User: Which surface of the target does this nanobody cover? The target is a thioredoxin family protein from Mycoplasma.

Target sequence: MFKQMSWKDAQAVIEKNPADHLLFLNFTTSWCGDCKMMKPIVESVANEYEHNSKITFINIDAEEAKLFREHDNKWKILKVPTMLLLQGSEILERGYEYMPTQILSNWISKKIS

Starting nanobody: EVQLVESGGGLVQPGGSLTLSCAASGFTDDDYTMAWYRQAPGKKRELVAGISSGGGANYMDSVKGRFTISRDNAKNSVYLQMNSLRAEDTAVYYCATLVRRGREYGLVWGQGTLVTVSS

Here is the predicted structure of the unmutated complex.
Amino acid sequence: MFKQMSWKDAQAVIEKNPADHLLFLNFTTSWCGDCKMMKPIVESVANEYEHNSKITFINIDAEEAKLFREHDNKWKILKVPTMLLLQGSEILERGYEYMPTQILSNWISKKIS
Amino acid sequence: EVQLVESGGGLVQPGGSLTLSCAASGFTDDDYTMAWYRQAPGKKRELVAGISSGGGANYMDSVKGRFTISRDNAKNSVYLQMNSLRAEDTAVYYCATLVRRGREYGLVWGQGTLVTVSS
Repeated sequence: MFKQMSWKDAQAVIEKNPADHLLFLNFTTSWCGDCKMMKPIVESVANEYEHNSKITFINIDAEEAKLFREHDNKWKILKVPTMLLLQGSEILERGYEYMPTQILSNWISKKIS
Repeated sequence: EVQLVESGGGLVQPGGSLTLSCAASGFTDDDYTMAWYRQAPGKKRELVAGISSGGGANYMDSVKGRFTISRDNAKNSVYLQMNSLRAEDTAVYYCATLVRRGREYGLVWGQGTLVTVSS
């Protein structure tokens, strides 16, 4: 359900993303234990929307992207995992570390009508 | 302002049990999501268990079947029942809650309570 992308490919997707299309970005690292615990939670949210063409789910390695703990950018991937909801190229929501299914689903449902 | 106070830590023998408590105050509504983390000496802080406002719980693999997270919404409290304790469970345990600041969600932490599992 989540598409694993390099940061270069993800940036191209974000740049071309239609203004009303949602992107759910999940930034993780290979060593991140909290990311492993969050995996079933984020996948549950993705499965809820698996046939919805208005949202795309992307997983990105934060170290490959050179974004982990880098403050001089709009992404602010200060901890892992970081979950972002975008509409077009605009960041609507950002969550760090533990995020329950209910909150993540609510982010999306408020924008998908 | 959200404040969290942990209690219930202590010294216990392998195979023993402890109950940790976390009292929360300062919530403005609703989104009462709580988690327990732990940090063993020389290790990174790791997520142990989380519970949503609706009561859905998740656990790290090494504690499944031994630890139970629960909540008492009337008391704004969250509990971690720890059974069958092992030396590897020795750590400072932190209660955390999810707070929203603008478009960001992040964790606010308590002070921690020490659990030592030793024969």

Advisor: It covers the target's strand from E90 to Y96, the following loop with Y98, M99 and P100, and helical residues including M37, I41, Q102 and I103. The nanobody's CDR3 pairs with the strand, while CDR1, CDR2 and part of the framework meet the loop and helices. Numbering is sequential along each chain, with no antibody scheme. All structures and outcomes here are computed, and none is measured in a lab.

User: Is predicted binding worse or better with D31T?

Advisor: Neither; it is about unchanged. Neither aspartate nor threonine keeps a steady contact with the target from this CDR1 position. The starting design remains the current lead.

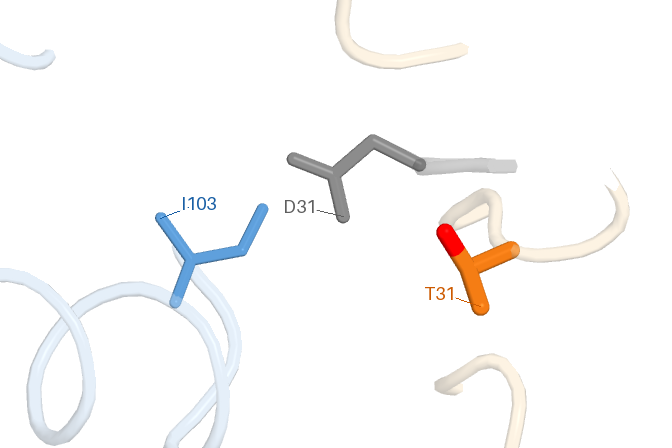
D31T near target I103, with the old side chain gray, the new one orange and target residues blue. The close-ups each come from a single predicted structure, whose polar contacts are dashed; the text goes by what most predictions agree on, which may be fewer bonds.

User: Is the Y32N candidate a predicted upgrade or downgrade?

Advisor: An upgrade, and it becomes the current lead. This CDR1 residue has no lasting contact with the target before or after the swap, so the contacts do not explain the gain.

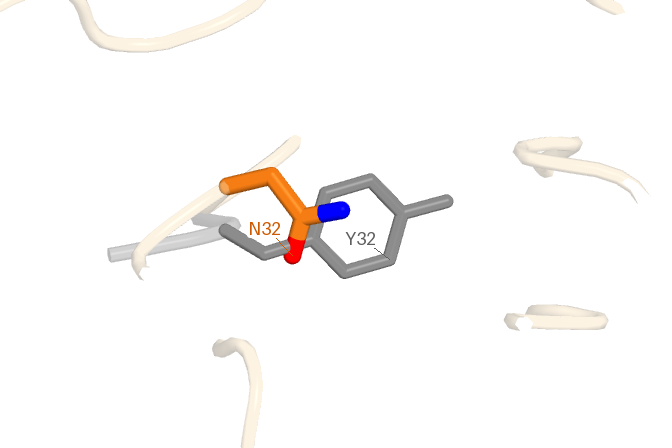
Y32N, with no target residue close enough to draw.

User: Do S52D and N58D together disrupt the modelled association?

Advisor: No, they are predicted to promote it, and both CDR2 swaps join the current lead. Binder S52 only grazes target P100 and Q102, whereas D52 rests against both. Binder D58 keeps the asparagine's contact with target I41 and hydrogen bond to target Y98, and adds packing against that tyrosine, as does binder A35. A closer fit around the loop may explain the gain, though this candidate cannot separate the swaps.

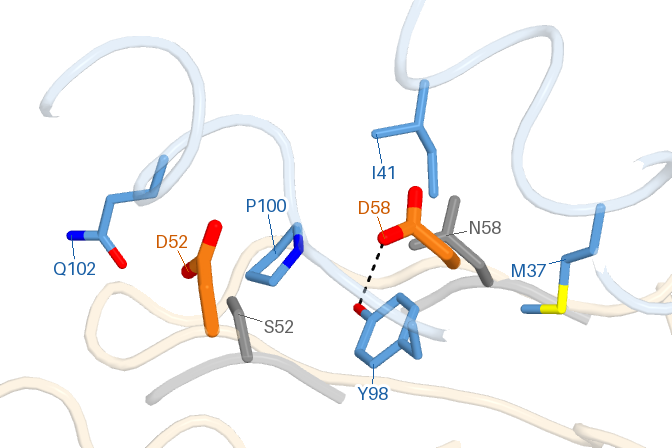
N58D and S52D with target M37, I41, Y98, P100 and Q102.

User: Do D31A, G50A and Y105N weaken or strengthen the predicted association?

Advisor: They weaken it greatly, leaving no reliable placement of the binder. In the current lead, binder D31 touches target I103, and binder G50 skims target M37 and Y98. Y105 in CDR3 pairs its backbone with target R94 and Y96 and lays its ring on target M99, I103 and W107. Asparagine cannot cover that hydrophobic patch as a ring does, a plausible cause that is not isolated here.

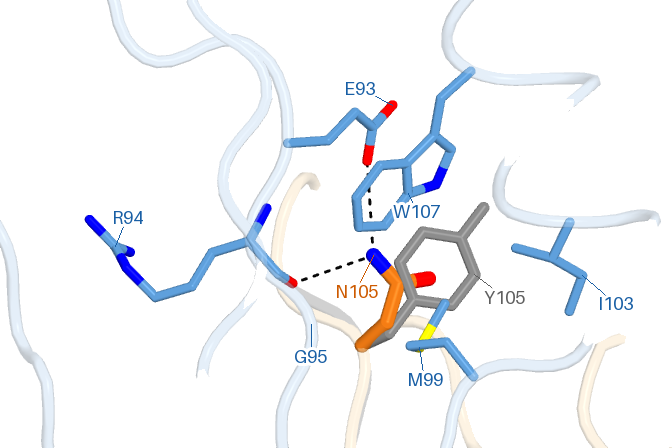
Y105N with target residues including R94, M99, I103 and W107.

User: Is binding expected to be worse or better with D52S alone?

Advisor: Worse. Serine touches and hydrogen-bonds to target Q102 but gives up aspartate's packing against target P100. This reversal shows that D52 contributes to the current lead, and suggests that the hydrogen bond does not repay the lost packing.

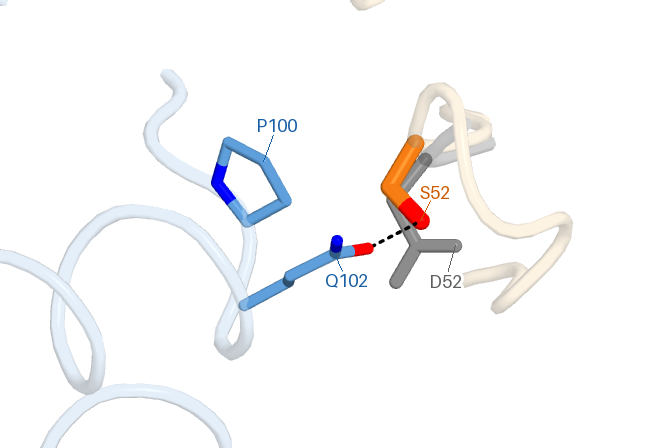
D52S with target P100 and Q102.

User: Is D52S with G56T an upgrade or a downgrade for modelled binding?

Advisor: A downgrade. Binder S52 hydrogen-bonds to target Q102, but the aspartate's packing is gone and binder S53 loses its own hydrogen bond to that glutamine. Position 56 in CDR2 holds no steady contact either way, so threonine offers no evident compensation.

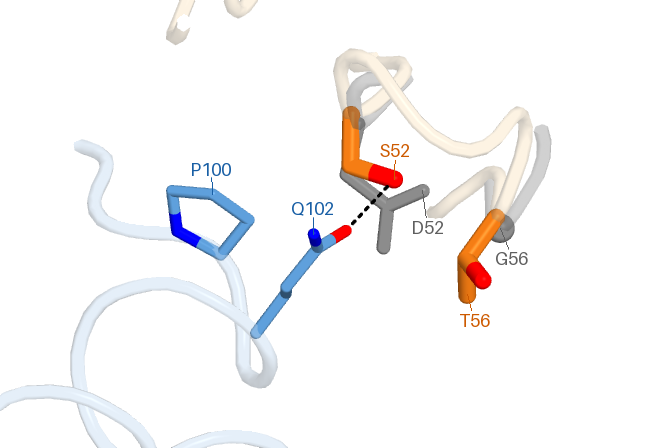
D52S and G56T with target P100 and Q102.

User: Do T33R, S53Q and Y59F disrupt the predicted association?

Advisor: Yes, severely, and the bound arrangement becomes uncertain. In the current lead, T33 in CDR1 sits against target Y98 and P100, binder S53 hydrogen-bonds to target Q102, and binder Y59 brushes target M37. The longer arginine and glutamine may not fit where short side chains sit, but no single swap can be blamed.

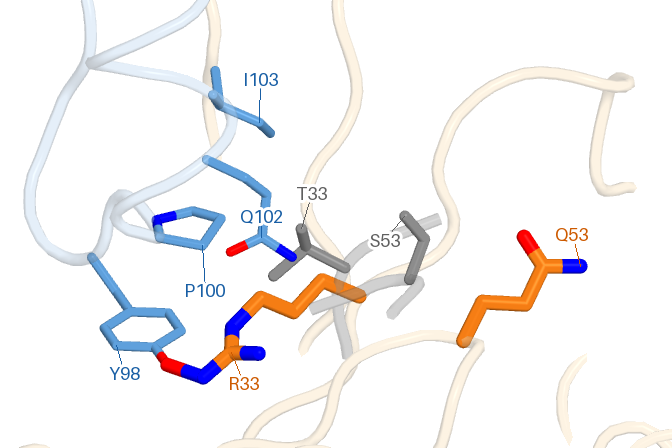
T33R and S53Q with target Y98, P100, Q102 and I103.

User: Does the candidate with T33M, L98V and R100N weaken or strengthen the computed association?

Advisor: It weakens it sharply, with no dependable complex to inspect. The swaps alter binder T33 on the target loop, binder L98 against target M99, and binder R100, which forms a salt bridge with target E93 despite lying near the positive target K110. Neutral asparagine cannot keep that bridge and methionine may crowd the loop, though their shares are unknown.

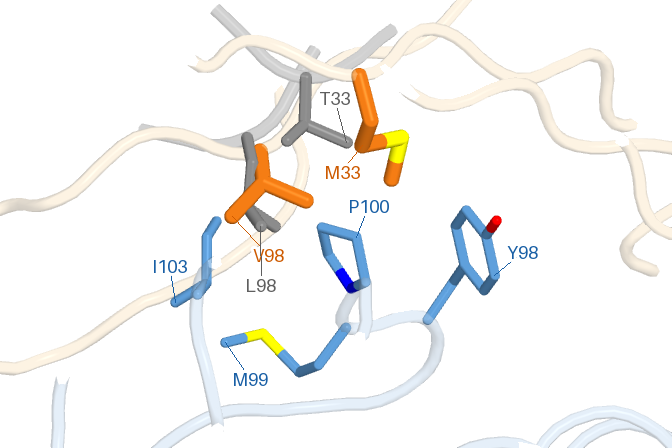
L98V and T33M with target Y98, M99, P100 and I103.

User: Is predicted binding worse or better with D52H, L98D and R103Y?

Advisor: Far worse. R103 in CDR3 has a salt bridge to target E90, a hydrogen bond to the backbone of target I91 and packing against target L92. Tyrosine loses these, touching target E93 and keeping the backbone pairing with target R94. Binder D98 barely reaches target Y98 and M99, placing a charge in hydrophobic surroundings, and binder S53 loses a hydrogen bond to target Q102. These costs apparently outweigh new contacts from binder H52 to target I103 and binder E104 to target R94.

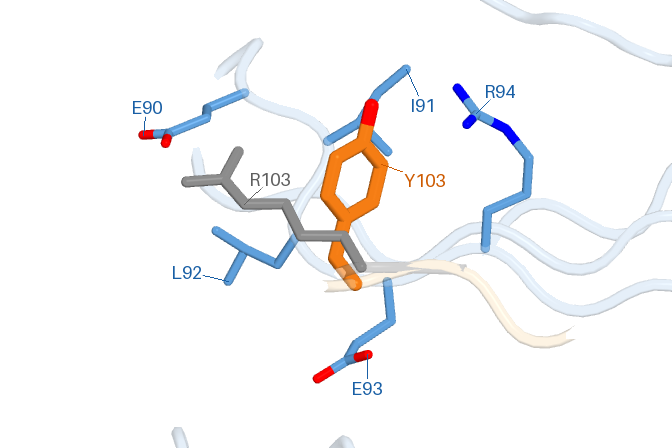
R103Y with target E90, I91, L92, E93 and R94.

User: Is D52L with D58H a predicted upgrade or downgrade?

Advisor: A large downgrade. Leucine keeps contact with target P100 but loses Q102. Histidine only grazes target M37, I41 and Y98, without aspartate's hydrogen bond to the tyrosine. CDR2 seems to loosen at both positions, even though binder L98 gains contact with target P100.

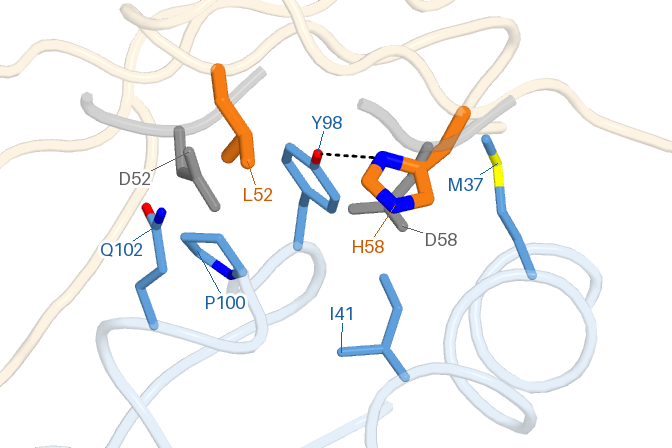
D58H and D52L with target M37, I41, Y98, P100 and Q102.

User: Do T33F, R100E and Y105R disrupt the modelled association?

Advisor: Yes, badly; the binder has no convincing position on the target. Phenylalanine adds bulk where threonine meets the loop, glutamate puts a negative charge where arginine pairs with target E93, and the new arginine replaces the ring on target M99, I103 and W107. Any of these could contribute.

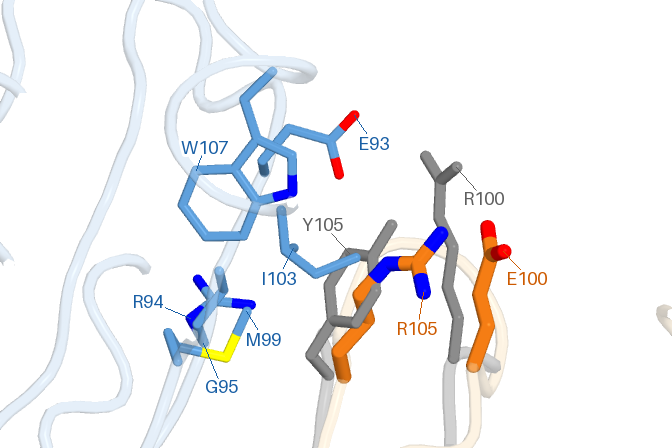
Y105R and R100E with target residues including E93, M99, I103 and W107.

User: Does Y59V weaken or strengthen the expected association?

Advisor: It weakens it. The CDR2 tyrosine lightly touches target M37, while valine makes no steady contact. Binder M60 now meets that methionine, and binder S53 loses a hydrogen bond to target Q102, so the tyrosine may help to position CDR2.

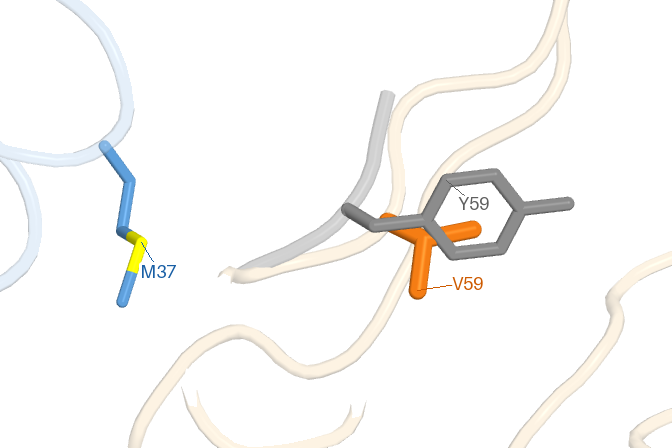
Y59V with target M37.

User: Is computed binding worse or better with D52T?

Advisor: Far worse. Threonine stays against target P100 but leaves target Q102, which also loses a hydrogen bond from binder S53. Binder L98 picks up contact with target P100 without rescuing the candidate. Branching close to the backbone may suit position 52 poorly, though the contacts hardly explain so large a drop.

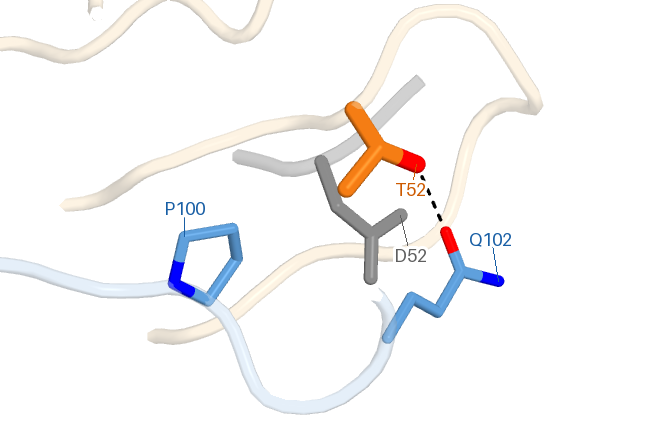
D52T with target P100 and Q102.

User: For predicted binding, is D52T with D58W an upgrade or a downgrade?

Advisor: A large downgrade, with no trustworthy bound structure. Tryptophan may be too bulky where binder D58 meets target I41 and Y98. However, D52T is already very costly alone, so tryptophan's own effect is unclear.

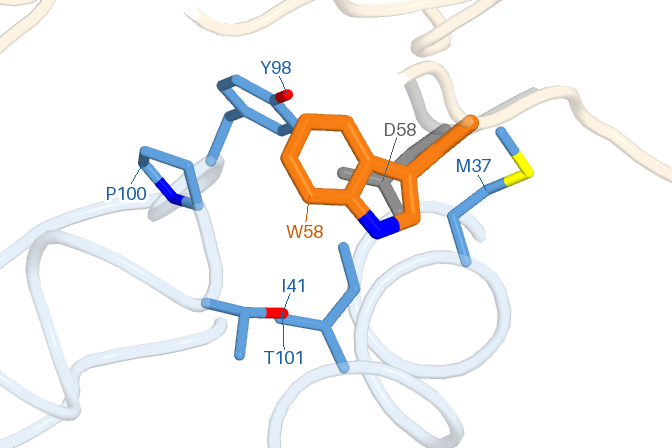
D58W with target M37, I41, Y98, P100 and T101.

User: Do S53N and D58H disrupt the computed association?

Advisor: Yes, they do. Asparagine loses the serine's hydrogen bonds to target Q102. Histidine still touches target I41 but gives up both packing and hydrogen bonding with target Y98, and binder D52 slips off target P100. The smaller originals appear to fit better, so the current lead still carries just Y32N, S52D and N58D.

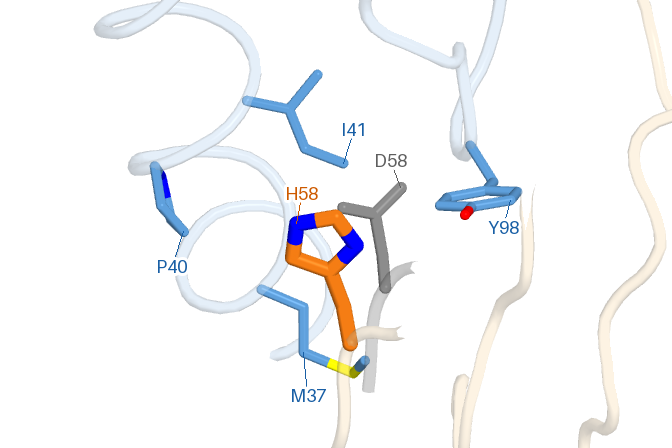
D58H with target M37, P40, I41 and Y98.

User: Do G50L, D52Q and L98V weaken or strengthen the predicted association?

Advisor: They strengthen it, and all three enter the current lead. Where glycine hardly reaches the target, binder L50 nestles against target M37, I41 and Y98. Binder Q52 trades target P100 and Q102 for contact with I41 and hydrogen bonds to the backbone and side chain of T101. Binder V98 meets target Y98, P100 and I103 in place of M99.

Elsewhere, binder D61 gains a salt bridge with target K36, and binder L107 reaches target Y98. Binder L47 leaves that tyrosine, and binder D58 loses its hydrogen bond to it and its contact with target I41. Fuller hydrophobic packing and glutamine's longer polar reach plausibly outweigh those losses, but the credit belongs to the set.

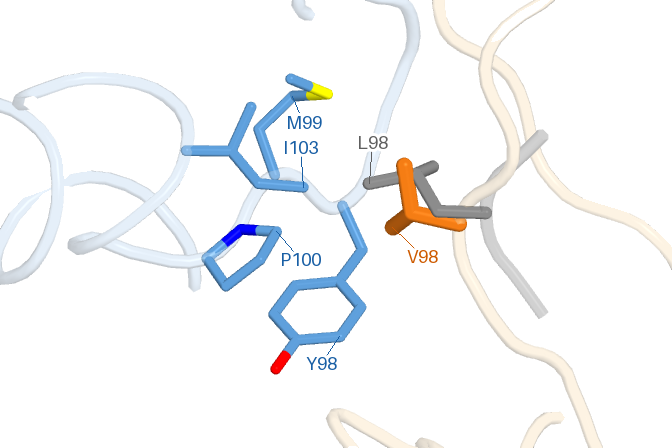
L98V with target Y98, M99, P100 and I103.

User: Is modelled binding worse or better with T33V, R103G and G106Y?

Advisor: Far worse, and the binder cannot be placed with confidence. Glycine removes the arginine side chain that holds target E90 and I91, and may loosen the backbone pairing. Valine removes a hydroxyl beside target Y98 and P100, while tyrosine adds bulk where binder G106 skims target Y96. Their effects cannot be separated.

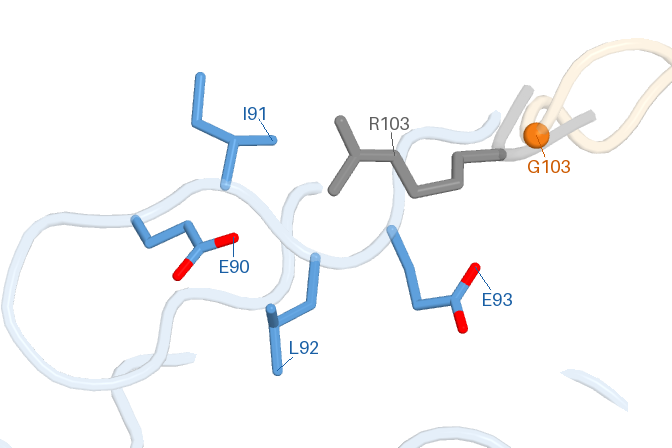
R103G with target E90, I91, L92 and E93.

User: Is L50G with V98L a predicted upgrade or downgrade?

Advisor: A large downgrade. Binder G50 only brushes target Y98, and binder L98 returns to target M99. Binder Q52, though unchanged, shifts from target I41 to P100 and loses its hydrogen bonds to target T101. Binder L47 and D58 regain some earlier packing, but apparently too little. At least one of L50 and V98 therefore matters, perhaps partly by positioning the glutamine.

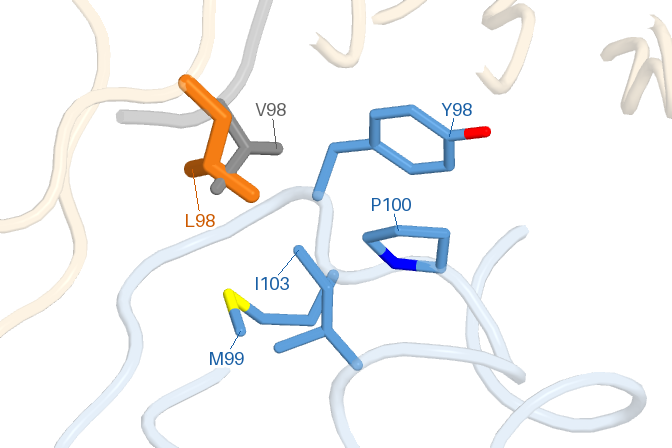
V98L with target Y98, M99, P100 and I103.

User: Do Q52D and Y105H disrupt the expected association?

Advisor: Yes, severely, and no reliable binding geometry emerges. Aspartate is shorter than glutamine and lacks its amide donor for bonding to target T101. Histidine offers a smaller, more polar ring to target M99, I103 and W107. Aspartate serves well in an earlier lead, which casts suspicion on Y105H, but its neighbours now differ and neither swap is isolated.

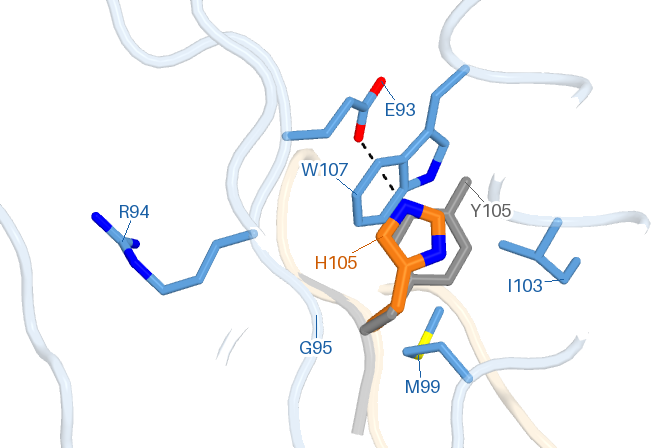
Y105H with target residues including R94, M99, I103 and W107.

User: Which design is best overall?

Advisor: The one carrying Y32N, G50L, S52Q, N58D and L98V relative to the start. Its predicted binding is far better than the starting design's, and its interface is modelled with confidence.

Final sequence: EVQLVESGGGLVQPGGSLTLSCAASGFTDDDNTMAWYRQAPGKKRELVALIQSGGGADYMDSVKGRFTISRDNAKNSVYLQMNSLRAEDTAVYYCATVVRRGREYGLVWGQGTLVTVSS

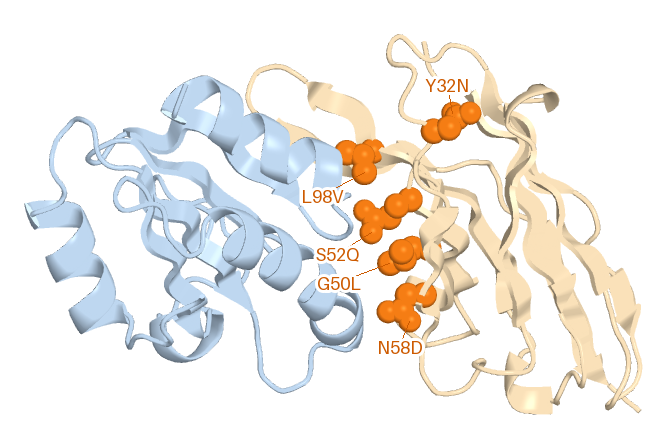
The whole final complex, with the target pale blue, the binder pale orange and side chains that differ from the start as orange spheres.

User: What does this target want from a binder?

Advisor: The predictions favor close packing around target Y98, supplied by small side chains at binder 33 and 35 and hydrophobic ones at 50, 98 and 107. L50 and V98 are favored as a set with Q52, whose amide reaches target T101. Without that pair, aspartate at 52 beats serine and threonine. Binder N32 and Y59 are also preferred, despite little or no direct contact.

Along the target strand, the favored designs keep CDR3's backbone pairing, arginines at binder 100 and 103 facing target E93 and E90, and tyrosine at binder 105 over target M99, I103 and W107. The predictions discourage replacing those side chains, adding bulk at binder 33, 53 or 58, or putting a charge at binder 98, although these cautions all come from combined swaps.